The target is a STAS/SEC14 domain-containing protein from Sorangium.

Target sequence: MTKPSMLFDTTEHVLIAVHGREPPSDEEWESYMQAAGSLPPTCTKTLVVTAGGGPNAKQRASINDYVSKTALTVAICTDALLVRQIGTALSWFNPRVKAFRGSDVVAALRYLEITGPEAAEVQHKVTKMRLEIEGRPSRAPR

Starting minibinder sequence: MISLSELMRELLGLLREIERTHPDQNVRDIGRELVEKVMKIKDPEEQYKRMYDMREIFKDILNQ

Modelled complex:
Amino acid sequence: MTKPSMLFDTTEHVLIAVHGREPPSDEEWESYMQAAGSLPPTCTKTLVVTAGGGPNAKQRASINDYVSKTALTVAICTDALLVRQIGTALSWFNPRVKAFRGSDVVAALRYLEITGPEAAEVQHKVTKMRLEIEGRPSRAPR
Amino acid sequence: MISLSELMRELLGLLREIERTHPDQNVRDIGRELVEKVMKIKDPEEQYKRMYDMREIFKDILNQ
């Protein structure tokens, strides 16, 4: 009820997705897909920040059903080594996808060509959403 | 040094092991999806290079 697996937000040019350790619920994913489908054409950048979670196979397949923006540029930030390696492998098949370390949100935004006040806004929203996801009692520090 | 067919056999063996033993269903599913994509690469030199790199990623997945 108050324990999200995924949150999202937007700025003028960026769709921001923040994941915890689990795939999103189907409801969370559908809400995210509806938001993505409603974005103005100028919002062509996606920043994904994840603690290790991300869409499951069914959810990934659903992207094809909603995407009118096949030319999206995607940066994925994570300290989960496995997810970063998977992101690197995905970039072999889509040159618009690139993986970064979880501490490298600034570098990811530079890759997305997002600077100035919008970059600061994105960083603020990422921080806020990460705090909301990690506020769960089950999140162990360390 | 190893042939494409030998590299393919090793990669498919690693995929089978990931599918059999990895605790995260999403990792198992992504592993298969990635192998399917590599199999569709048309350029044999590029295919070999990506299969080699994917084999190393799969070894890392299994060794965590």

All structures and outcomes described here are computed predictions rather than measurements.

## Variant 1: N26E+K37R+R50P

In the binder's second helix, Asn26 hydrogen-bonds to the target's Arg60 and Pro55 backbone, while Lys37 lies against target Phe93. In its third helix, Arg50 rests on target Trp92. With all three changed in N26E+K37R+R50P, binding is predicted to be far weaker than in the starting design, which is retained.

No reliable bound arrangement emerges. Proline may disrupt the helix, and glutamate may spoil the hydrogen bonds at position 26, but the effects of the three changes cannot be separated.

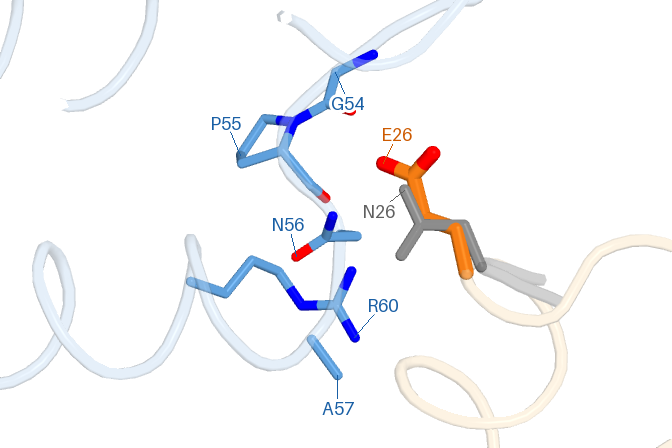
N26E beside target Gly54, Pro55, Asn56, Ala57 and Arg60, with the old side chain gray, the new one orange and target residues blue. Each close-up shows one of several predicted models, with close polar atoms joined by dashes; the text counts only contacts that most of the models share.

## Variant 2: G31A

G31A adds a methyl group to the binder's second helix, where Gly31 has no lasting contact with the target. Compared with the best design so far, the variant is predicted to bind about equally well, and it is not adopted.

Ala31 makes no lasting contact either. Alanine generally suits a helix better than glycine, but no benefit shows here.

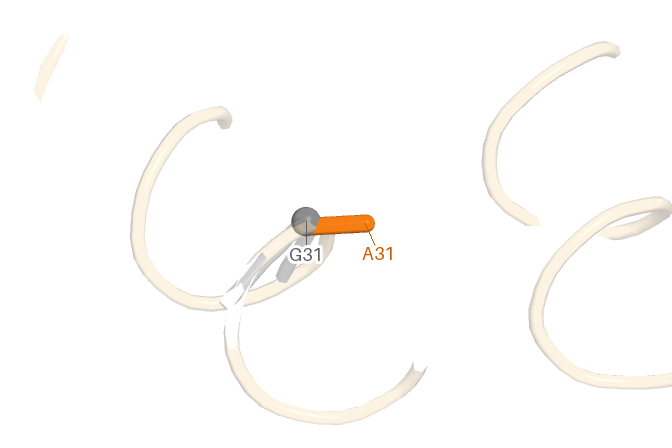
G31A, with no target residue near enough to draw.

## Variant 3: I57L

Ile57, in the binder's third helix, touches target Gln85 and Trp92. I57L moves its side-chain branch one carbon outward. The predicted effect is a tighter hold on the target, and the change is kept.

Leu57 retains Gln85 but leaves Trp92, while binder Met54 gains contact with target Phe93. Leucine may sit more comfortably in the helix and let its neighbor settle against that aromatic ring.

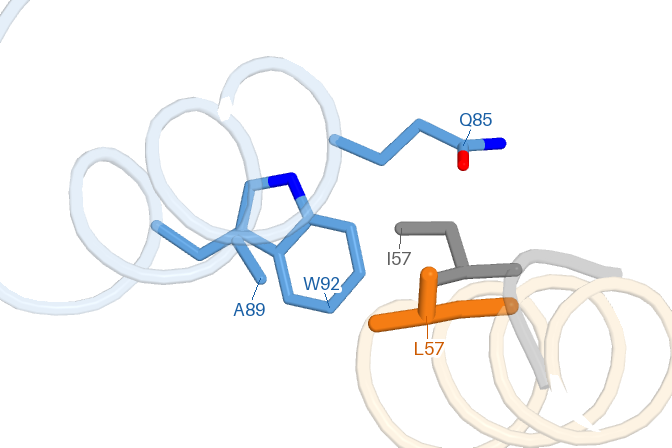
I57L with target Gln85, Ala89 and Trp92.

## Variant 4: I30L

I30L makes the same exchange in the binder's second helix, where Ile30 lies against target Arg60 and Ile86. Predicted binding decreases relative to the best design so far, so the change is set aside.

Leu30 touches the same two residues, and the contacts do not explain the loss. An exchange that helps at one site need not help at another.

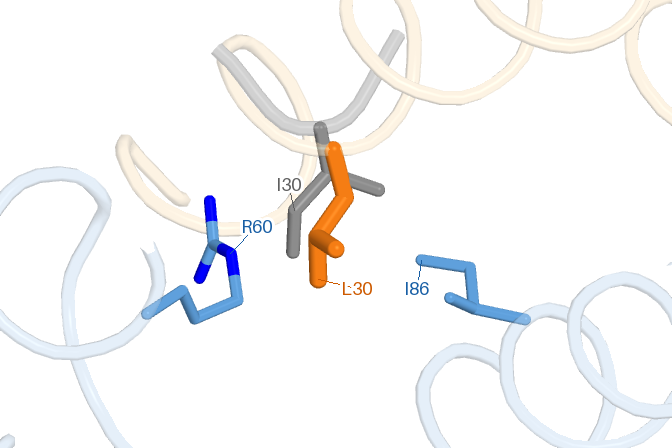
I30L with target Arg60 and Ile86.

## Variant 5: V38Y

V38Y puts a large aromatic side chain in place of binder Val38, a second-helix residue that touches target Phe93. This variant's binding is predicted to be far weaker than that of the best design so far, and it is dropped.

The binder can no longer be placed on the target with confidence. Tyrosine probably needs more room than is available beside Phe93.

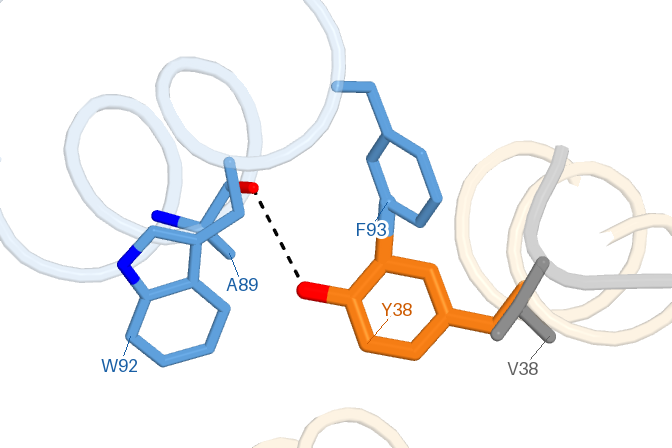
V38Y with target Ala89, Trp92 and Phe93.

## Variant 6: E33W

Glu33, in the binder's second helix, forms a salt bridge with target Arg60. E33W replaces it with tryptophan. Against the best design so far, predicted binding is much worse, and Glu33 stays.

There is no dependable model of the complex. A bulky, neutral indole cannot supply the charge that pairs with arginine, so both the missing charge and the added size may contribute.

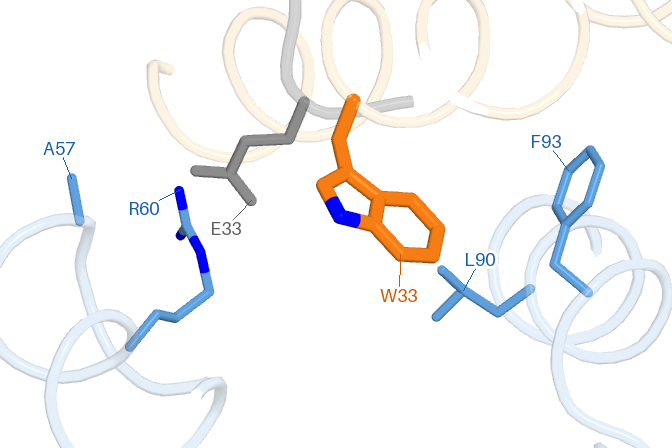
E33W with target Ala57, Arg60, Leu90 and Phe93.

## Variant 7: L57Y

L57Y introduces a ring where binder Leu57 touches target Gln85. The change is predicted to loosen the binder's hold, so the best design so far keeps leucine.

Tyr57 touches both Gln85 and Trp92 of the target, and binder Met54 loses target Phe93. Isoleucine gives this same pattern, which suggests that, in this binding orientation, leucine allows better packing around Met54 than either alternative.

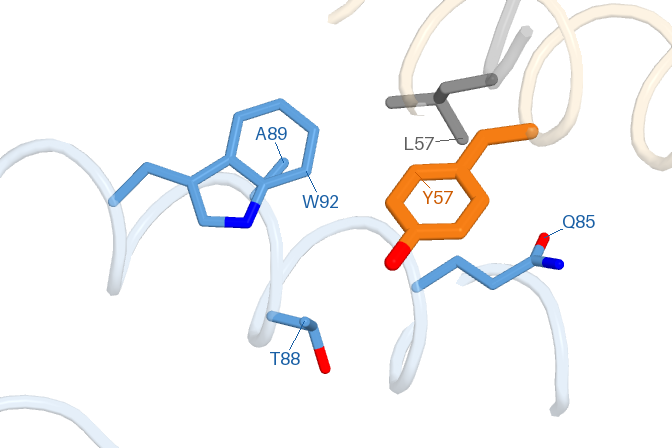
L57Y with target Gln85, Thr88, Ala89 and Trp92.

## Variant 8: N26D

N26D turns the amide of binder Asn26, which hydrogen-bonds to the target's Pro55 backbone and Arg60, into a carboxylate. The result is a large decrease in predicted binding from the best design so far, and Asn26 stays.

Asp26 touches target Asn56, hydrogen-bonds to the Ala57 backbone and forms a salt bridge with Arg60, but the Pro55 bond is gone. Unlike asparagine, aspartate has no side-chain donor for a backbone carbonyl. That ability may matter more here than an added charge pair.

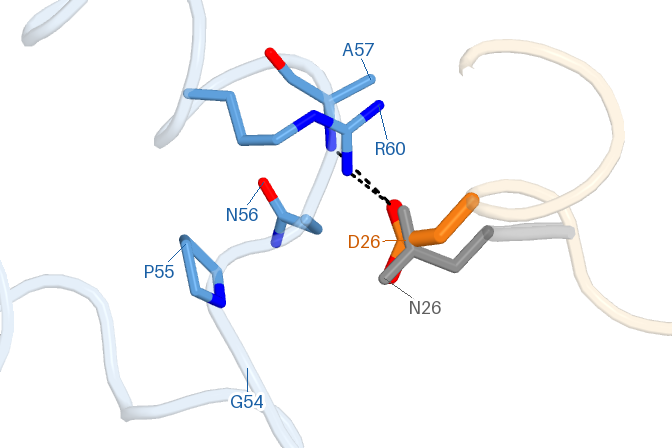
N26D with target Gly54, Pro55, Asn56, Ala57 and Arg60.

## Variant 9: D29L

Asp29, in the binder's second helix, rests against target Ala57. D29L makes this position hydrophobic. The variant's computed binding is far weaker than that of the best design so far, and it is discarded.

No trustworthy bound structure is available to explain the loss. Although leucine seems a natural partner for alanine, this site may need a shorter or more polar side chain.

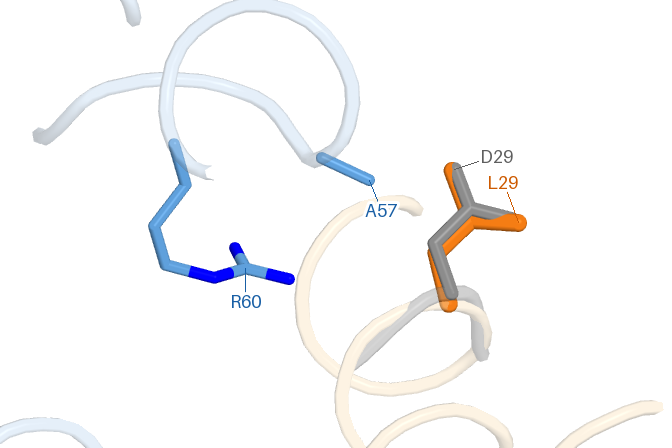
D29L with target Ala57 and Arg60.

## Variant 10: N26Y

N26Y places tyrosine where binder Asn26 bridges the target's Pro55 backbone and Arg60. With the best design so far as the reference, the variant is predicted to bind much worse and is not kept.

Its placement on the target is uncertain. Tyrosine can donate a hydrogen bond, but its hydroxyl lies much farther out than asparagine's amide. Together with N26D, this suggests that the site needs both a donor and a short reach.

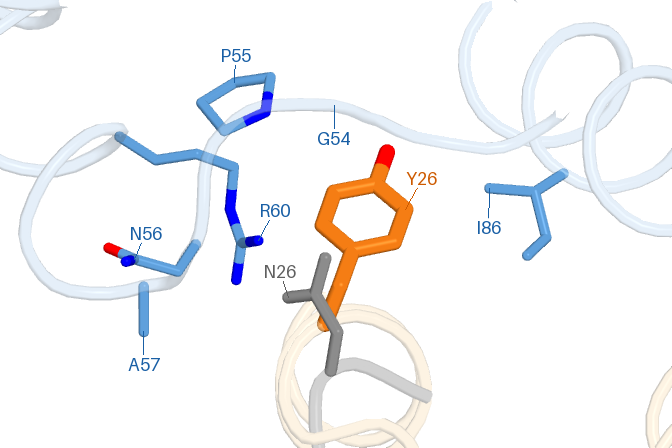
N26Y with target Gly54, Pro55, Asn56, Ala57, Arg60 and Ile86.

## Variant 11: I41L

I41L alters the loop after the binder's second helix, where Ile41 touches target Phe93. The modeled hold on the target tightens, and this variant, carrying I41L+I57L, becomes the best design so far.

Leu41 also touches Phe93, so no new partner accounts for the gain. Its shape may simply fit the ring or the loop better.

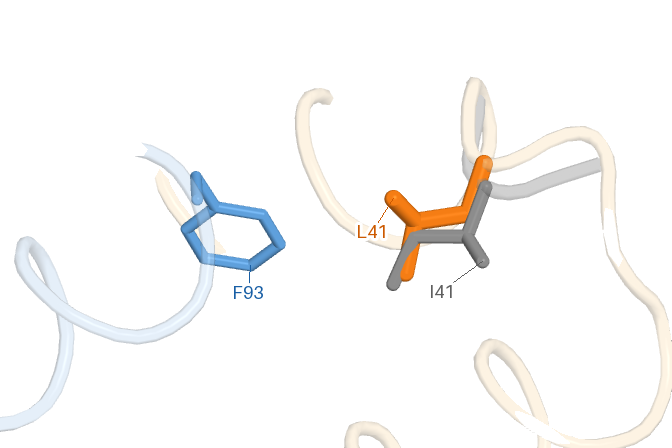
I41L with target Phe93.

## Variant 12: I30L

I30L is now made with Leu41 present, again replacing the binder isoleucine that touches target Arg60 and Ile86. Predicted binding falls below that of the best design so far, and the variant is set aside.

Leu30 keeps both partners, but binder Asp60 loses its hydrogen bond to target Gln85. Altered branching in the second helix may subtly change how the third meets the target.

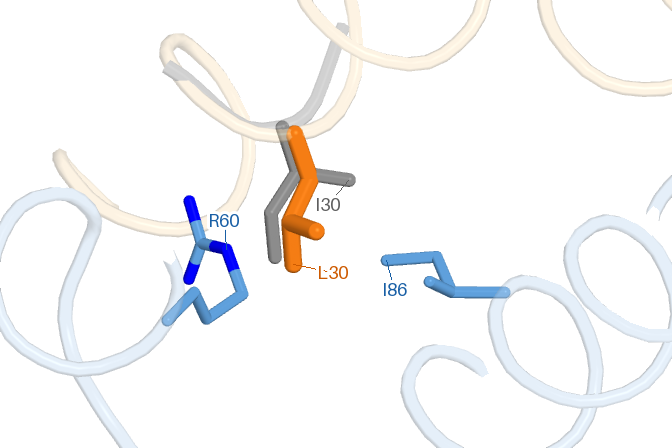
I30L beside target Arg60 and Ile86.

## Variant 13: V38I

V38I adds one carbon to binder Val38, which lies against target Phe93. Binding of this variant is predicted to be weaker than that of the best design so far, and it is not adopted.

Ile38 still touches Phe93, leaving the loss unexplained by contacts. Crowding in this orientation would fit both this result and the larger loss with tyrosine.

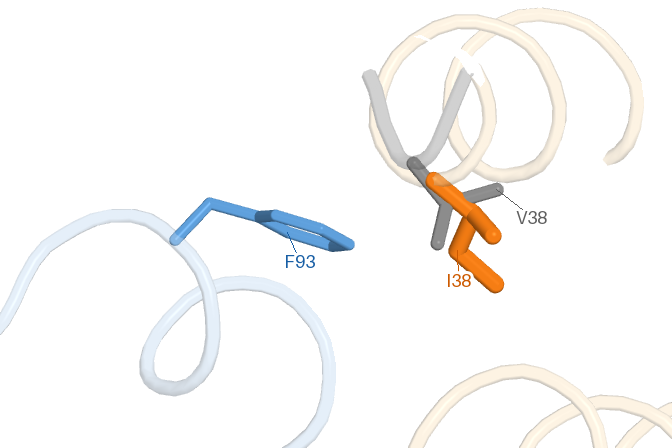
V38I with target Phe93.

## Variant 14: G31A+V38I+E56Q

G31A+V38I+E56Q combines two earlier changes with the removal of a charge from the binder's third helix. Val38 touches target Phe93, whereas binder Gly31 and Glu56 have no stable target partner. Set against the best design so far, the combination is predicted to bind worse and is dropped.

Ile38 remains on Phe93, and neither Ala31 nor Gln56 steadily engages the target. The result resembles V38I alone, with no evident rescue by the other changes.

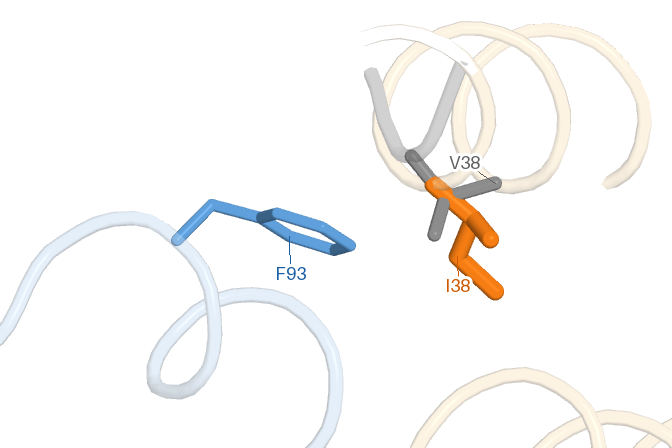
The V38I change of this variant, with target Phe93.

## Variant 15: R50M

R50M removes the positive charge of binder Arg50, which lies on target Trp92, while keeping a long side chain. The predicted hold is far looser than in the best design so far, so Arg50 stays.

Met50 touches target Trp92 and Phe93, and binder Leu57 gains Trp92, but the bond from binder Asp60 to target Gln85 disappears. Arginine may offer a cation–π interaction with tryptophan that extra hydrophobic contact cannot replace.

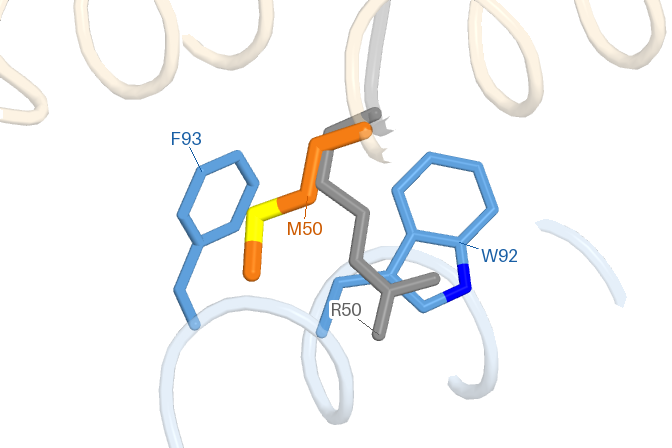
R50M with target Trp92 and Phe93.

## Variant 16: I30F

I30F puts an aromatic ring where binder Ile30 meets target Arg60 and Ile86. Computed binding decreases, and the best design so far is unchanged.

Phe30 keeps both partners, while binder Asp60 again loses its bond to target Gln85. Leucine behaves likewise in the same background, suggesting that these surroundings favor isoleucine's shape over hydrophobicity alone.

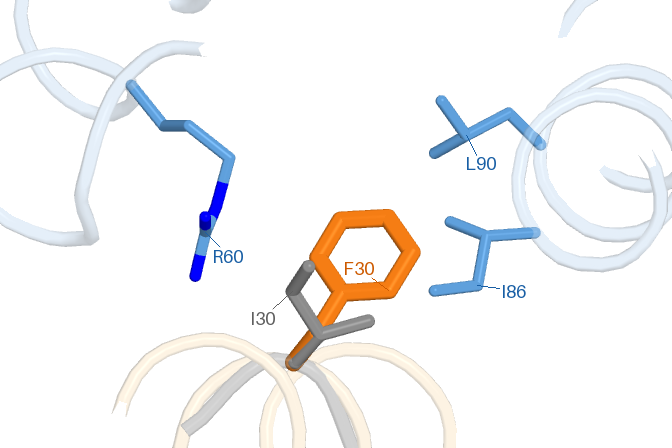
I30F with target Arg60, Ile86 and Leu90.

## Variant 17: K37V

K37V replaces binder Lys37, which lies against target Phe93, with a short, branched residue. The variant's binding is expected to be weaker than that of the best design so far, and Lys37 is retained.

Val37 still touches Phe93, as binder Arg50 now does, but binder Asp60 no longer bonds to target Gln85. Lysine's long, flexible chain may cover the ring better, and valine is less favorable in a helix.

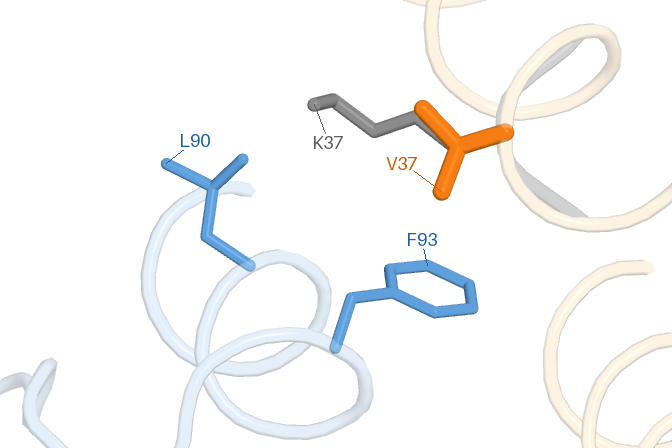
K37V with target Leu90 and Phe93.

## Variant 18: I30L+G31A+V38I

I30L+G31A+V38I brings together three changes in the binder's second helix. Ile30 touches target Arg60 and Ile86, Gly31 has no lasting partner, and Val38 touches target Phe93. Compared with the best design so far, the variant is predicted to bind better, and all three changes are carried forward.

The binder shifts on the target. Leu30 now lies against target Val83 and Ile86, while Ala31 only grazes Ile86 and Ile38 only grazes Phe93. Binder Ile18 reaches target Leu82, and binder Gln25 touches target Asn56 and takes over the Pro55 backbone bond from Asn26. Binder Asp29 and Met54 lose target Ala57 and Phe93, respectively.

None of these changes helps alone, so none can take the credit. Together they appear to favor a different seating, in which previously unfavorable side chains fit.

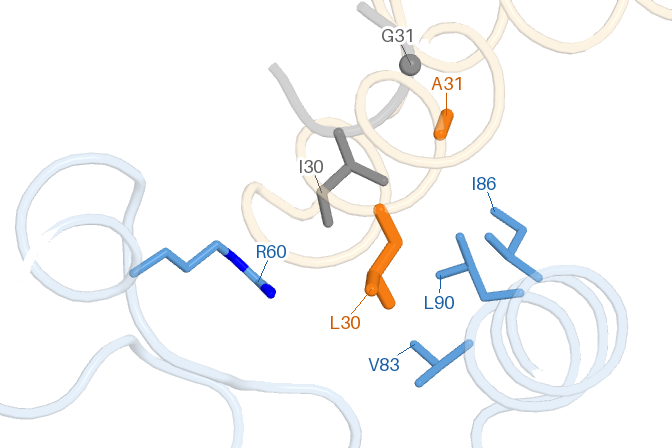
I30L and G31A with target Arg60, Val83, Ile86 and Leu90.

## Variant 19: N26D+D43S+I61L

Binder Asn26 now hydrogen-bonds to the target's Arg60 and the backbone of Gly52 and Gly53, and rests against Gly53 and Gly54. Binder Asp43, in a loop, has no steady partner, while Ile61 in the third helix just brushes target Leu82 and Gln85. For N26D+D43S+I61L, predicted binding drops far below that of the best design so far, and the variant is discarded.

No convincing bound arrangement is found. Loss of the Asn26 amide is a plausible cause, given N26D alone, although that result comes from the earlier orientation and the other changes may contribute.

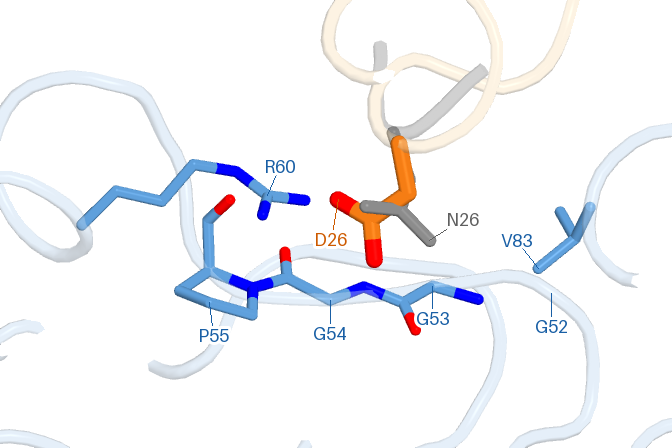
N26D, with the variant laid onto the earlier design's pose, beside target Gly52, Gly53, Gly54, Pro55, Arg60 and Val83.

## What the target favors

The best design overall is variant 18, carrying I30L+G31A+V38I+I41L+I57L. Its interface is modeled with confidence, and it is predicted to bind far better than the starting design.

Final sequence: MISLSELMRELLGLLREIERTHPDQNVRDLARELVEKIMKLKDPEEQYKRMYDMRELFKDILNQ

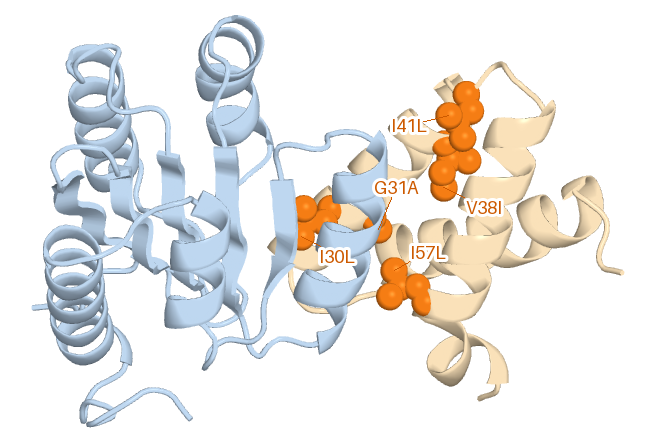
The final complex, with the target pale blue, the binder pale orange and side chains that differ from the start as orange spheres.

The predictions favor precise polar partners for the target's Gly52–Asn56 loop and Arg60. Binder Gln25 and Asn26 offer amides to the loop's backbone, while Glu33 supplies a negative charge for the arginine.

Along the target's helical surface from Leu82 to Phe93, they favor mostly aliphatic side chains. Binder Ile18 and Val27 cover target Leu82, Leu30 meets target Val83 and Ile86, and Leu34 spans target Ile86, Ala89, Leu90 and Phe93. Binder Leu57 now reaches target Gln85, Thr88, Ala89 and Trp92, with binder Phe58 alongside. The binder's Arg50, Asp53 and Met54 also meet Trp92, while its Lys37 and Leu41 cover Phe93. Long, positively charged residues at 37 and 50 fare better than the hydrophobic replacements tried.

The predictions argue against aromatic replacements at binder positions 26, 30, 33, 38 and 57, an acid at 26, and leucine at 29. Proline within a helix is also a likely liability. Every predicted gain comes from small changes in aliphatic shape, and those at 30, 31 and 38 are favored as a group even though none is favored alone.